User: Which surface of the target does this nanobody cover? The target is a helix-turn-helix protein from Hyphomicrobiales, possibly just one domain of it.

Target sequence: MSKLTAFAKFRPSSGMTLDAVAEIFNVDRKTILRWETGETPLPLKRMGEFERVTGFPPHELRPDLASIFGPPTSRPSKLEKTA

Starting nanobody: EVQLLESGGGEVQPGGSLRLSCAASGFAFRDAWMSWYRQAPGKQREWVSTILPRGIAVYAESVKGRFTISRDNAKNTLYLQMSSLRAEDTAVYYCAARGPRRGGGGGPRARYYSYWGQGTLVTVKP

Computed backbone of the complex, before any changes:
């Protein structure tokens, strides 16, 4: 099953070491690897930081939550009905 | 056309200092991850330092405390201030620009651009 996001290529494309990327996000190296493989989803509360560092918009970083991060008019109609 | 032009290389004595510059054009410099790499004769190219668009800088362990990367977004110029130079710092230094390609989609197929300069030689005398 693919759990990969735009983050999967950030470190390889940047040319930075694993330790350097871990330093940027202030996490250990295993956390970076888990984010890259999708084993752990990128934490929603840090989404602004991920967008600023990688340059990708939130819907590409958390595609499983794309209905939340899309343009203001892109919400699913089911969510609007249950509101 | 993308161009990255390094300058400032030269010969220096151990313990000396040099400042490298990289003049950039043809891409959105302010949005790029700007990096220095170096390659000594007979060795693999190694990452030296990266500065993010908003100024966060990270360094290879071998240069921490001796090198300072900086950028001037108004002049589209990347800098590397090198001090306390050692013989092992002798290398061709390359400027590199990387960043996400807009419109390339998300997920595992996200695409990144990578541009390289031609290098500038730094020689630390024995």
């Amino acid at each position: 099953m693919s759990k990969l996001t735009a983050f999967a290529k950030f470190r390889p494309s940047s040319g930075m070491t694993l330790d350097a990327v871990a330093e940027i996000f202030n996490v250990d190296r295993k956390t970076i690897l888990r984010w890259e493989t999708g084993e752990t989803p990128l934490p929603l509360k840090r989404m602004g930081e991920f967008e600023r560092v990688t340059g990708f918009p939130p819907h590409e970083l958390r595609p499983d939550l794309a209905s939340i991060f899309g343009p203001p008019t892109s919400r699913p109609s089911k969510l609007e009905k249950t509101a | 056309e993308v161009q990255l032009l390094e300058s400032g290389g030269g010969e220096v004595q151990p313990g000396g200092s040099l400042r490298l510059s990289c003049a950039a054009s043809g891409f959105a410099f302010r949005d790029a991850w700007m990096s220095w790499y170096r390659q000594a004769p007979g060795k693999q190219r190694e990452w030296v330092s990266t500065i993010l668009p908003r100024g966060i800088a990270v360094y290879a362990e071998s240069v921490k405390g001796r090198f300072t990367i900086s950028r001037d977004n108004a002049k589209n110029t990347l800098y590397l201030q090198m001090s306390s130079l050692r013989a092992e710092d002798t290398a061709v230094y390359y400027c590199a620009a990387r960043g996400p390609r807009r419109g390339g989609g998300g997920g595992p197929r996200a695409r990144y651009y990578s541009y390289w300069g031609q290098g500038t030689l730094v020689t630390v005398k024995p």

Expert: The modelled site includes the target's helical residues Lys9, Phe10, Ser13 and Ser14, the loop around Met16, the helix bearing Ala20 and Ile24, the stretch from Arg52 to Glu60, and part of the C-terminal region. All structures and binding effects here are computed predictions, not laboratory measurements. Numbering runs sequentially along each chain rather than by an antibody scheme.

User: What happens with S35D in the binder's CDR1, plus R98Y and R111N in CDR3?

Expert: This candidate comes out behind the start in the prediction. It removes two positive charges and adds a negative one, but neither design is placed reliably on the target, so contacts cannot explain the loss.

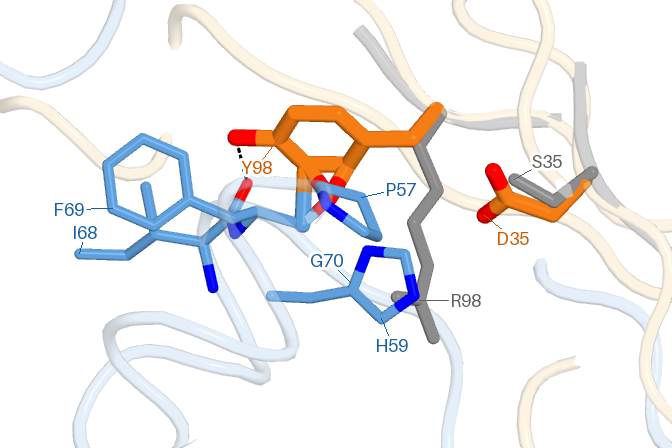
R98Y and S35D are overlaid near target Pro57, His59 and Phe69, with old side chains gray, new ones orange and target residues blue. Each close-up shows one of several predicted models, with close polar atoms joined by dashes; a bond that most other predictions lack is treated as absent in the text.

User: And W33N in CDR1, with R98H, A110I and Y112R in CDR3?

Expert: Predicted affinity is lower than for the start. Two large aromatic side chains give way to polar ones, though there is no dependable binding geometry to show whether that matters.

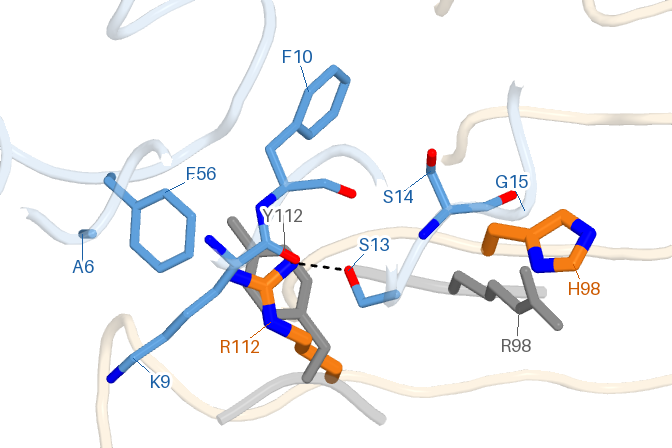
Y112R and R98H appear with target Lys9, Phe10, Ser13 and Phe56.

User: What about P108A, A110Y and Y112E, all in CDR3?

Expert: Together they are predicted to destabilize the complex. The loop loses a rigid proline and gains an acid, but its placement remains uncertain, and so does the cause.

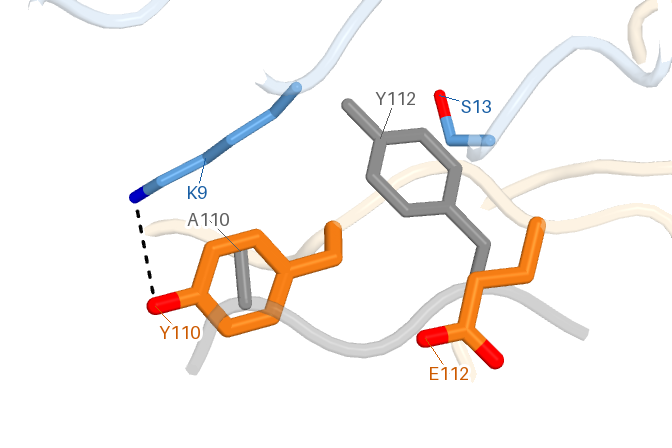
Y112E and A110Y are overlaid beside target Lys9 and Ser13.

User: How do S35F, P100T and Y112R fare?

Expert: This candidate falls behind in the prediction, so the start remains the best design so far. Binder Tyr112 is again replaced, but with other mutations alongside and no trustworthy structure, it cannot take the blame alone.

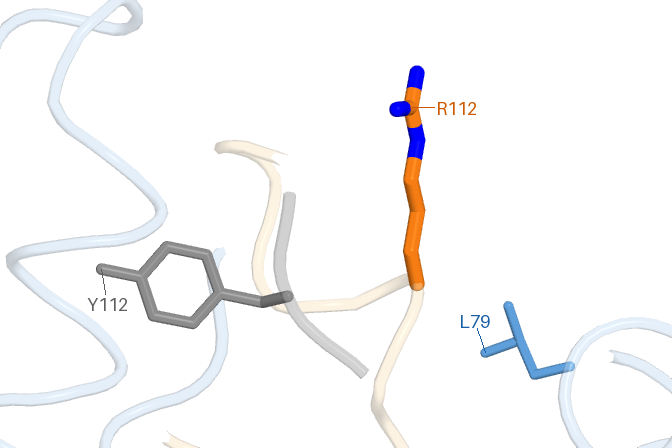
Y112R is shown near target Leu79.

User: What do W33Y in CDR1, V58A in CDR2 and R101G in CDR3 do?

Expert: They are predicted to stabilize the complex, and all three are carried forward. The binder now takes a well-defined position. Its Tyr33 rests against target Phe10, Ser13 and Ser14 and hydrogen-bonds to the backbone of Thr54, a mixed surface suited to a ring with a polar tip. Binder Ala58 meets target Met16, while Gly101 has no lasting contact. Smaller side chains may let the surfaces approach, but this candidate cannot separate their contributions.

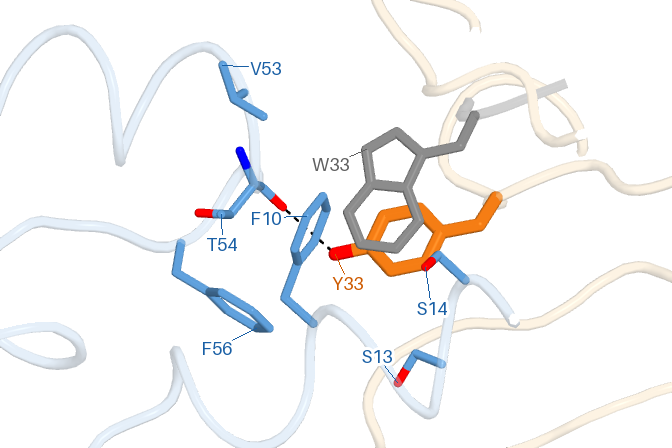
W33Y is shown among target Phe10, Ser13, Ser14 and Thr54.

User: From there, what about T50H in CDR2, with R98H and G99S?

Expert: Predicted affinity is far lower, and the defined placement is lost. In the best design so far, binder Thr50 hydrogen-bonds to the target's Ser14 backbone and touches Met16, while binder Arg98 bonds to the backbone of target Pro12 and Ser13. Gly99 has no regular partner. Histidine rings may be unable to reproduce those bonds.

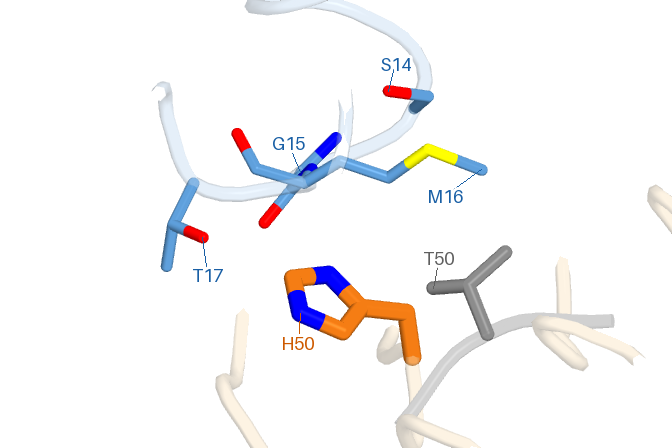
T50H appears beside target Ser14, Gly15, Met16 and Thr17.

User: What does A58I do alone?

Expert: It is predicted to destabilize the complex greatly. Binder Ala58 lies against target Met16, whereas the isoleucine version finds no reliable position. Both side chains are hydrophobic, so the likely problem is space: a methyl group fits where a branched chain does not.

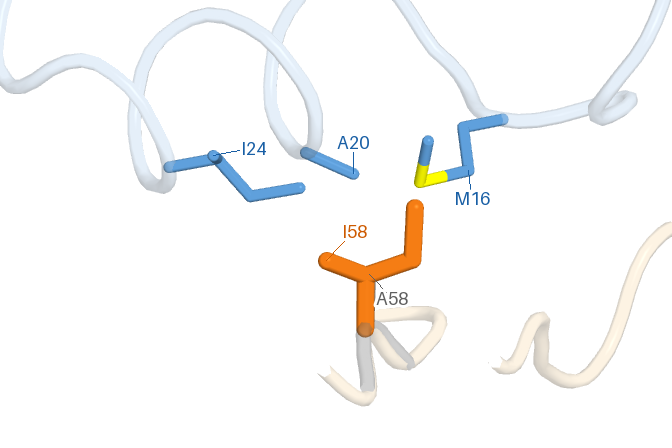
A58I is superimposed on the earlier pose, near target Met16, Ala20 and Ile24.

User: And G106F with P108G, in CDR3?

Expert: Predicted affinity is essentially unchanged, and the mutations are not kept. Neither position engages the target consistently before or after, so the new ring apparently finds nothing to cover. Binder Trp47 loses its contact with target Ala20 at no evident cost.

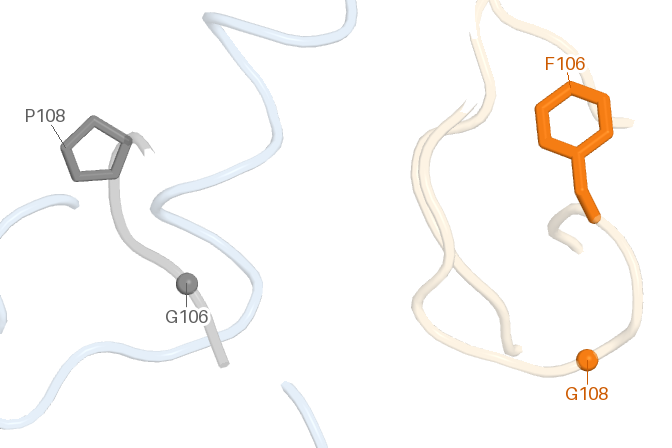
G106F and P108G are overlaid, with no target residue close enough to draw.

User: How does T50F compare?

Expert: It comes out far behind in the prediction, with no dependable placement. Phenylalanine lacks the hydroxyl with which binder Thr50 can bond to the target's Ser14 backbone, and it brings much more bulk next to Met16. Either difference could account for the loss.

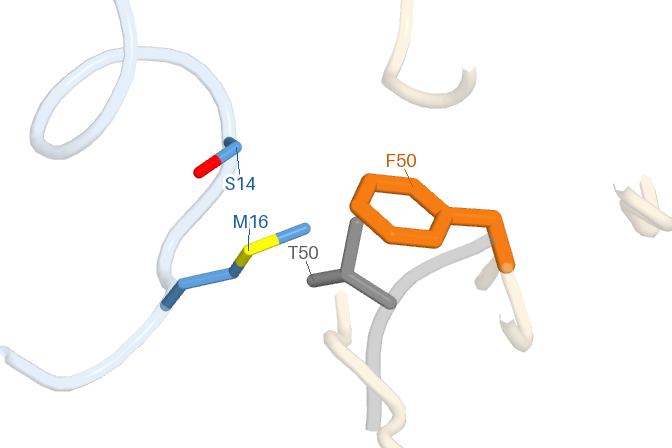
T50F is shown with target Ser14 and Met16.

User: What about G106A, G107I and R111E in CDR3?

Expert: Predicted affinity drops sharply. None of the three original residues holds on to the target, so lost direct contacts do not explain why the placement becomes uncertain. Replacing two glycines may restrict the loop, or the charge reversal may matter.

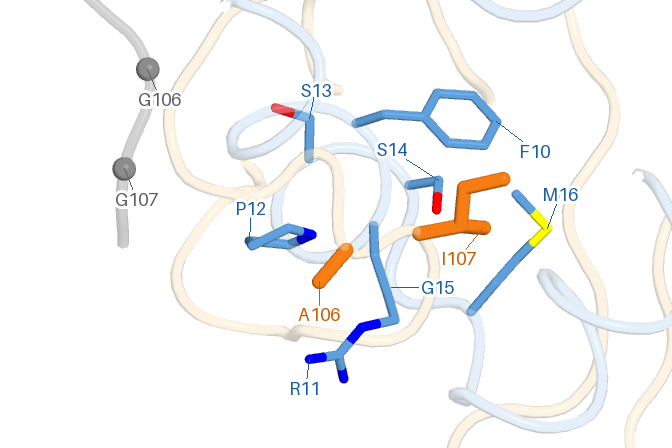
G107I and G106A are superimposed on the earlier pose, beside target Phe10 through Met16.

User: What happens with Y33W by itself?

Expert: Restoring tryptophan is predicted to destabilize the complex. Binder Tyr33 sits against target Phe10, Ser13 and Ser14 and bonds to the Thr54 backbone, while this candidate has no settled arrangement. The isolated change suggests that tyrosine's smaller ring and hydroxyl suit the site better.

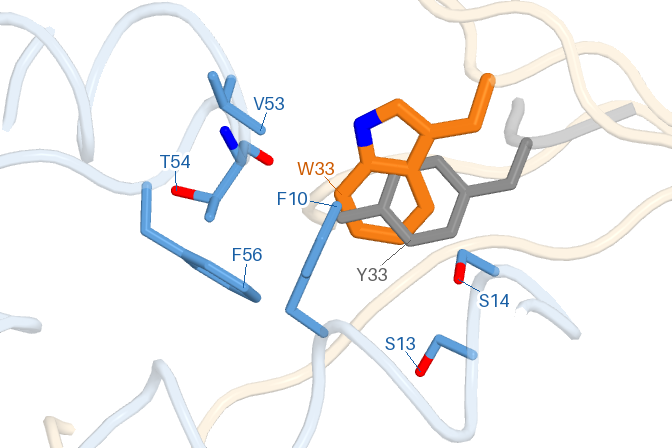
Y33W appears among target Phe10, Ser13, Thr54 and Phe56.

User: And S35L together with A58L?

Expert: The pair lands far behind in the prediction and cannot be placed with confidence. Binder Ser35 hydrogen-bonds to the target's Ser14 backbone, which a leucine side chain cannot do. Leu58 may also crowd target Met16, as isoleucine seems to.

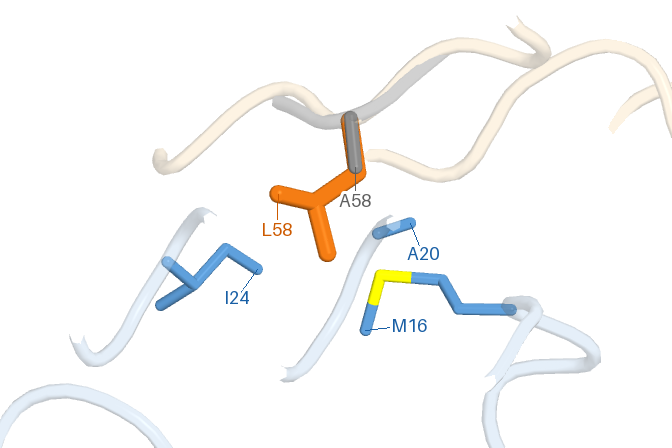
A58L is superimposed on the earlier pose, with target Met16, Ala20 and Ile24.

User: How about L52N in CDR2, with R111Y and Y112H?

Expert: These are predicted to destabilize the complex severely, leaving its geometry unclear. Beforehand, binder Leu52 nestles against target Phe10 and Val53, binder Tyr112 touches target Ser13, and Arg111 has no steady partner. Putting polar asparagine on that hydrophobic patch is a plausible cause, though it is not tested alone.

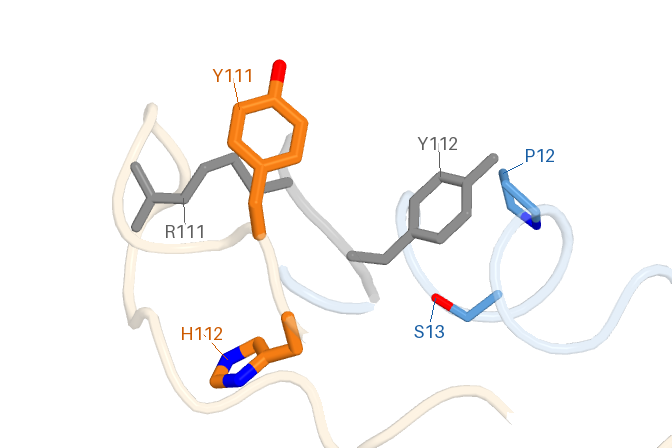
Y112H and R111Y are superimposed on the earlier pose, near target Pro12 and Ser13.

User: What do I56L in CDR2 and G101E in CDR3 give?

Expert: Predicted affinity is lower, and the binder's position becomes doubtful. Its Ile56 leans on target Ile24, and leucine's different branching may fit less well. Binder Gly101 has no persistent contact, but glutamate there could alter the loop through charge or reduced flexibility.

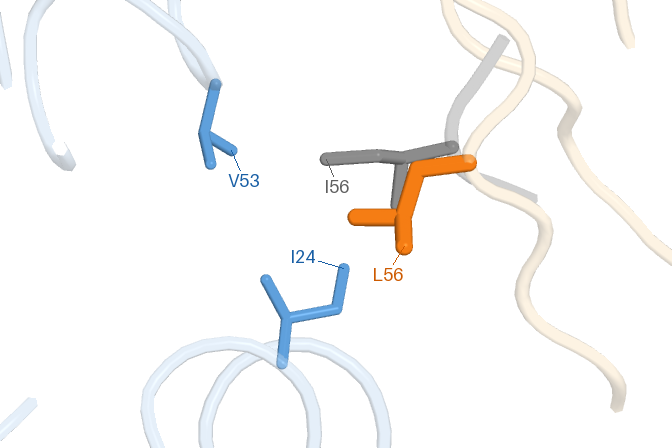
I56L is shown with target Ile24 and Val53.

User: What about P100W and G106N in CDR3?

Expert: This candidate comes out ahead in the prediction and becomes the best design so far. Binder Pro100 touches only target Phe56, whereas Trp100 spans Lys9, Ser13 and Phe56 as the binder shifts. Asn106 just grazes target Phe56 and Glu60, where glycine makes no steady contact. The broad indole ring is the likelier contributor, although the mutations come as a pair.

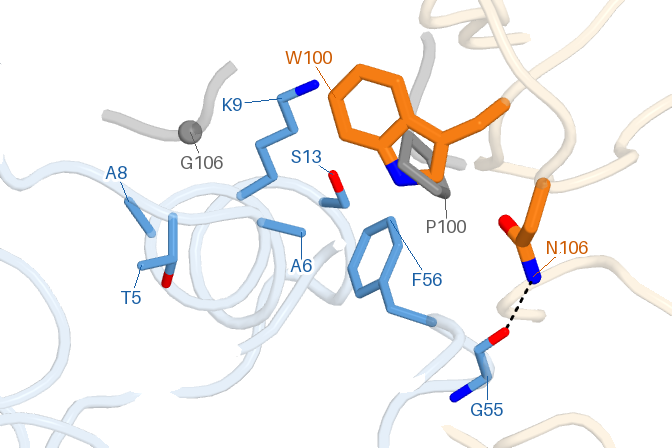
P100W and G106N appear with target Lys9, Ser13, Gly55 and Phe56.

User: And R98S alone?

Expert: Predicted affinity is higher, and the mutation is kept. Binder Arg98 both presses against target Ser13 and hydrogen-bonds to its backbone. Ser98 keeps only the bond, and the binder shifts again. A short polar residue may supply the useful interaction while leaving its neighbours room to settle.

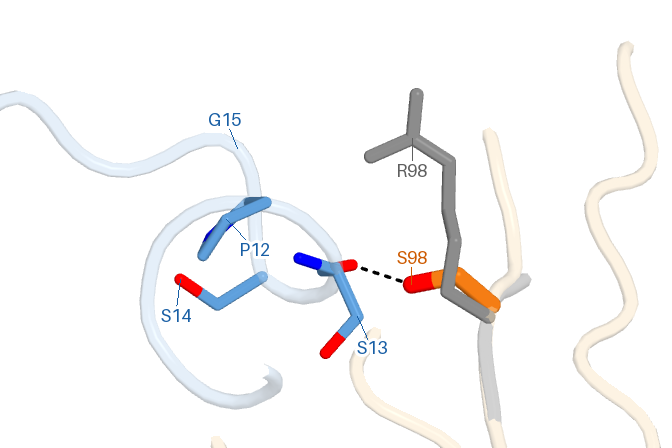
R98S is shown beside target Pro12, Ser13, Ser14 and Gly15.

User: How do R30S and A32Y in CDR1, R54Y in CDR2 and A110D in CDR3 fare?

Expert: The set is predicted to stabilize the complex and is carried forward. Binder Tyr32 reaches target Leu79, which alanine does not. Tyr54 retains the contact with target Arg52, plausibly relieving repulsion between two arginines. Asp110 newly brushes target Lys9, and position 30 stays without a steady contact. The binder also shifts, so its Arg109 gains a backbone hydrogen bond with target Lys9 and lies against Phe56 and Pro57. No single mutation can claim the gain.

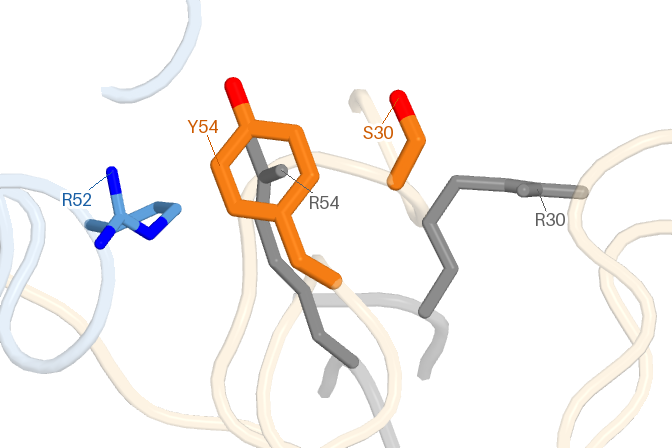
R54Y and R30S are shown with target Arg52.

User: What happens with Y33W, W100P and N106G?

Expert: Predicted affinity is far lower. Binder Trp33 keeps tyrosine's contacts and adds target Phe56, so tryptophan can be accommodated here. Pro100 touches target Gly55 and Phe56 but gives up Lys9 and Ser13, including a hydrogen bond to Ser13. Gly106 loses a glancing contact with target Pro72. As the binder moves, its Trp47 leaves target Ala20, and its Arg109 leaves target Phe56 and Pro57. Losing Trp100 plausibly matters, but the three effects are not separated.

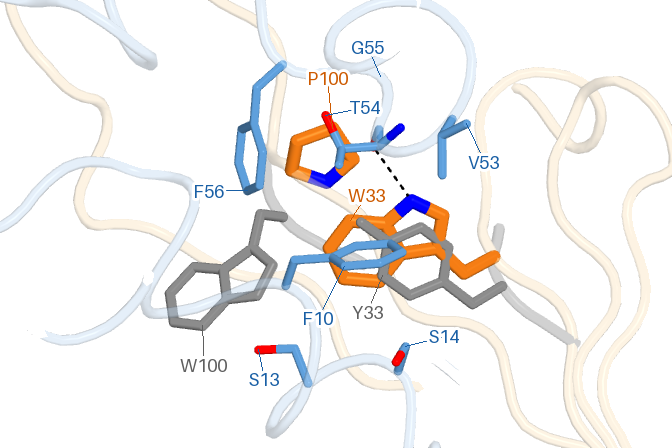
Y33W and W100P appear among target Phe10, Ser13, Thr54, Gly55 and Phe56.

User: Which design is best overall?

Expert: It carries R30S, A32Y, W33Y, R54Y, V58A, R98S, P100W, R101G, G106N and A110D. It comes out far ahead of the start in the prediction, with a confidently modelled interface.

Final sequence: EVQLLESGGGEVQPGGSLRLSCAASGFAFSDYYMSWYRQAPGKQREWVSTILPYGIAAYAESVKGRFTISRDNAKNTLYLQMSSLRAEDTAVYYCAASGWGRGGGNGPRDRYYSYWGQGTLVTVKP

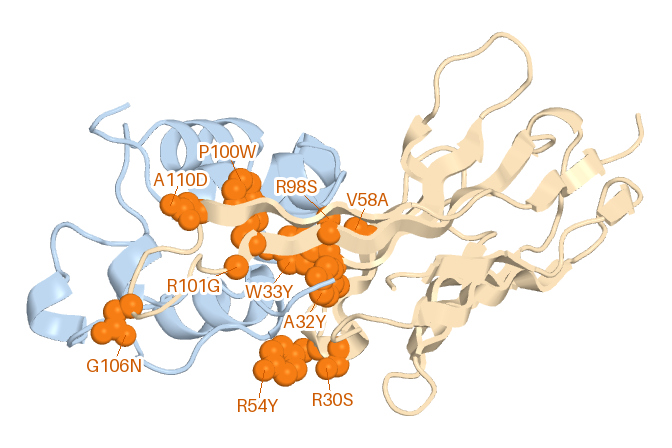
The whole final complex shows the target in pale blue and the binder in pale orange, with side chains that differ from the start as orange spheres.

User: What does this target want from a binder?

Expert: The predictions favor aromatic side chains that can also hydrogen-bond at the centre: binder Tyr33 against target Phe10 and Thr54, and binder Trp100 across target Lys9, Ser13 and Phe56. Nearby, they favor small polar residues, Thr50 and Ser98, that bond to the target's backbone at Ser14 and Ser13.

Hydrophobic contacts come from binder Leu52 on target Phe10 and Val53, Ile56 on target Ile24, and Ala58 and framework Trp47 on target Met16. Around these, binder Lys64 and Arg109 form salt bridges with target Glu23 and Glu60, Tyr54 meets target Arg52, and Tyr32 and Tyr113 cover target Leu79, though none of these outer positions is tested alone.

The clearest things to avoid are bulk at binder positions 50 and 58 and tryptophan in place of Tyr33. With less certainty, the predictions also discourage a polar residue at 52, leucine at 35 and a return to proline at 100.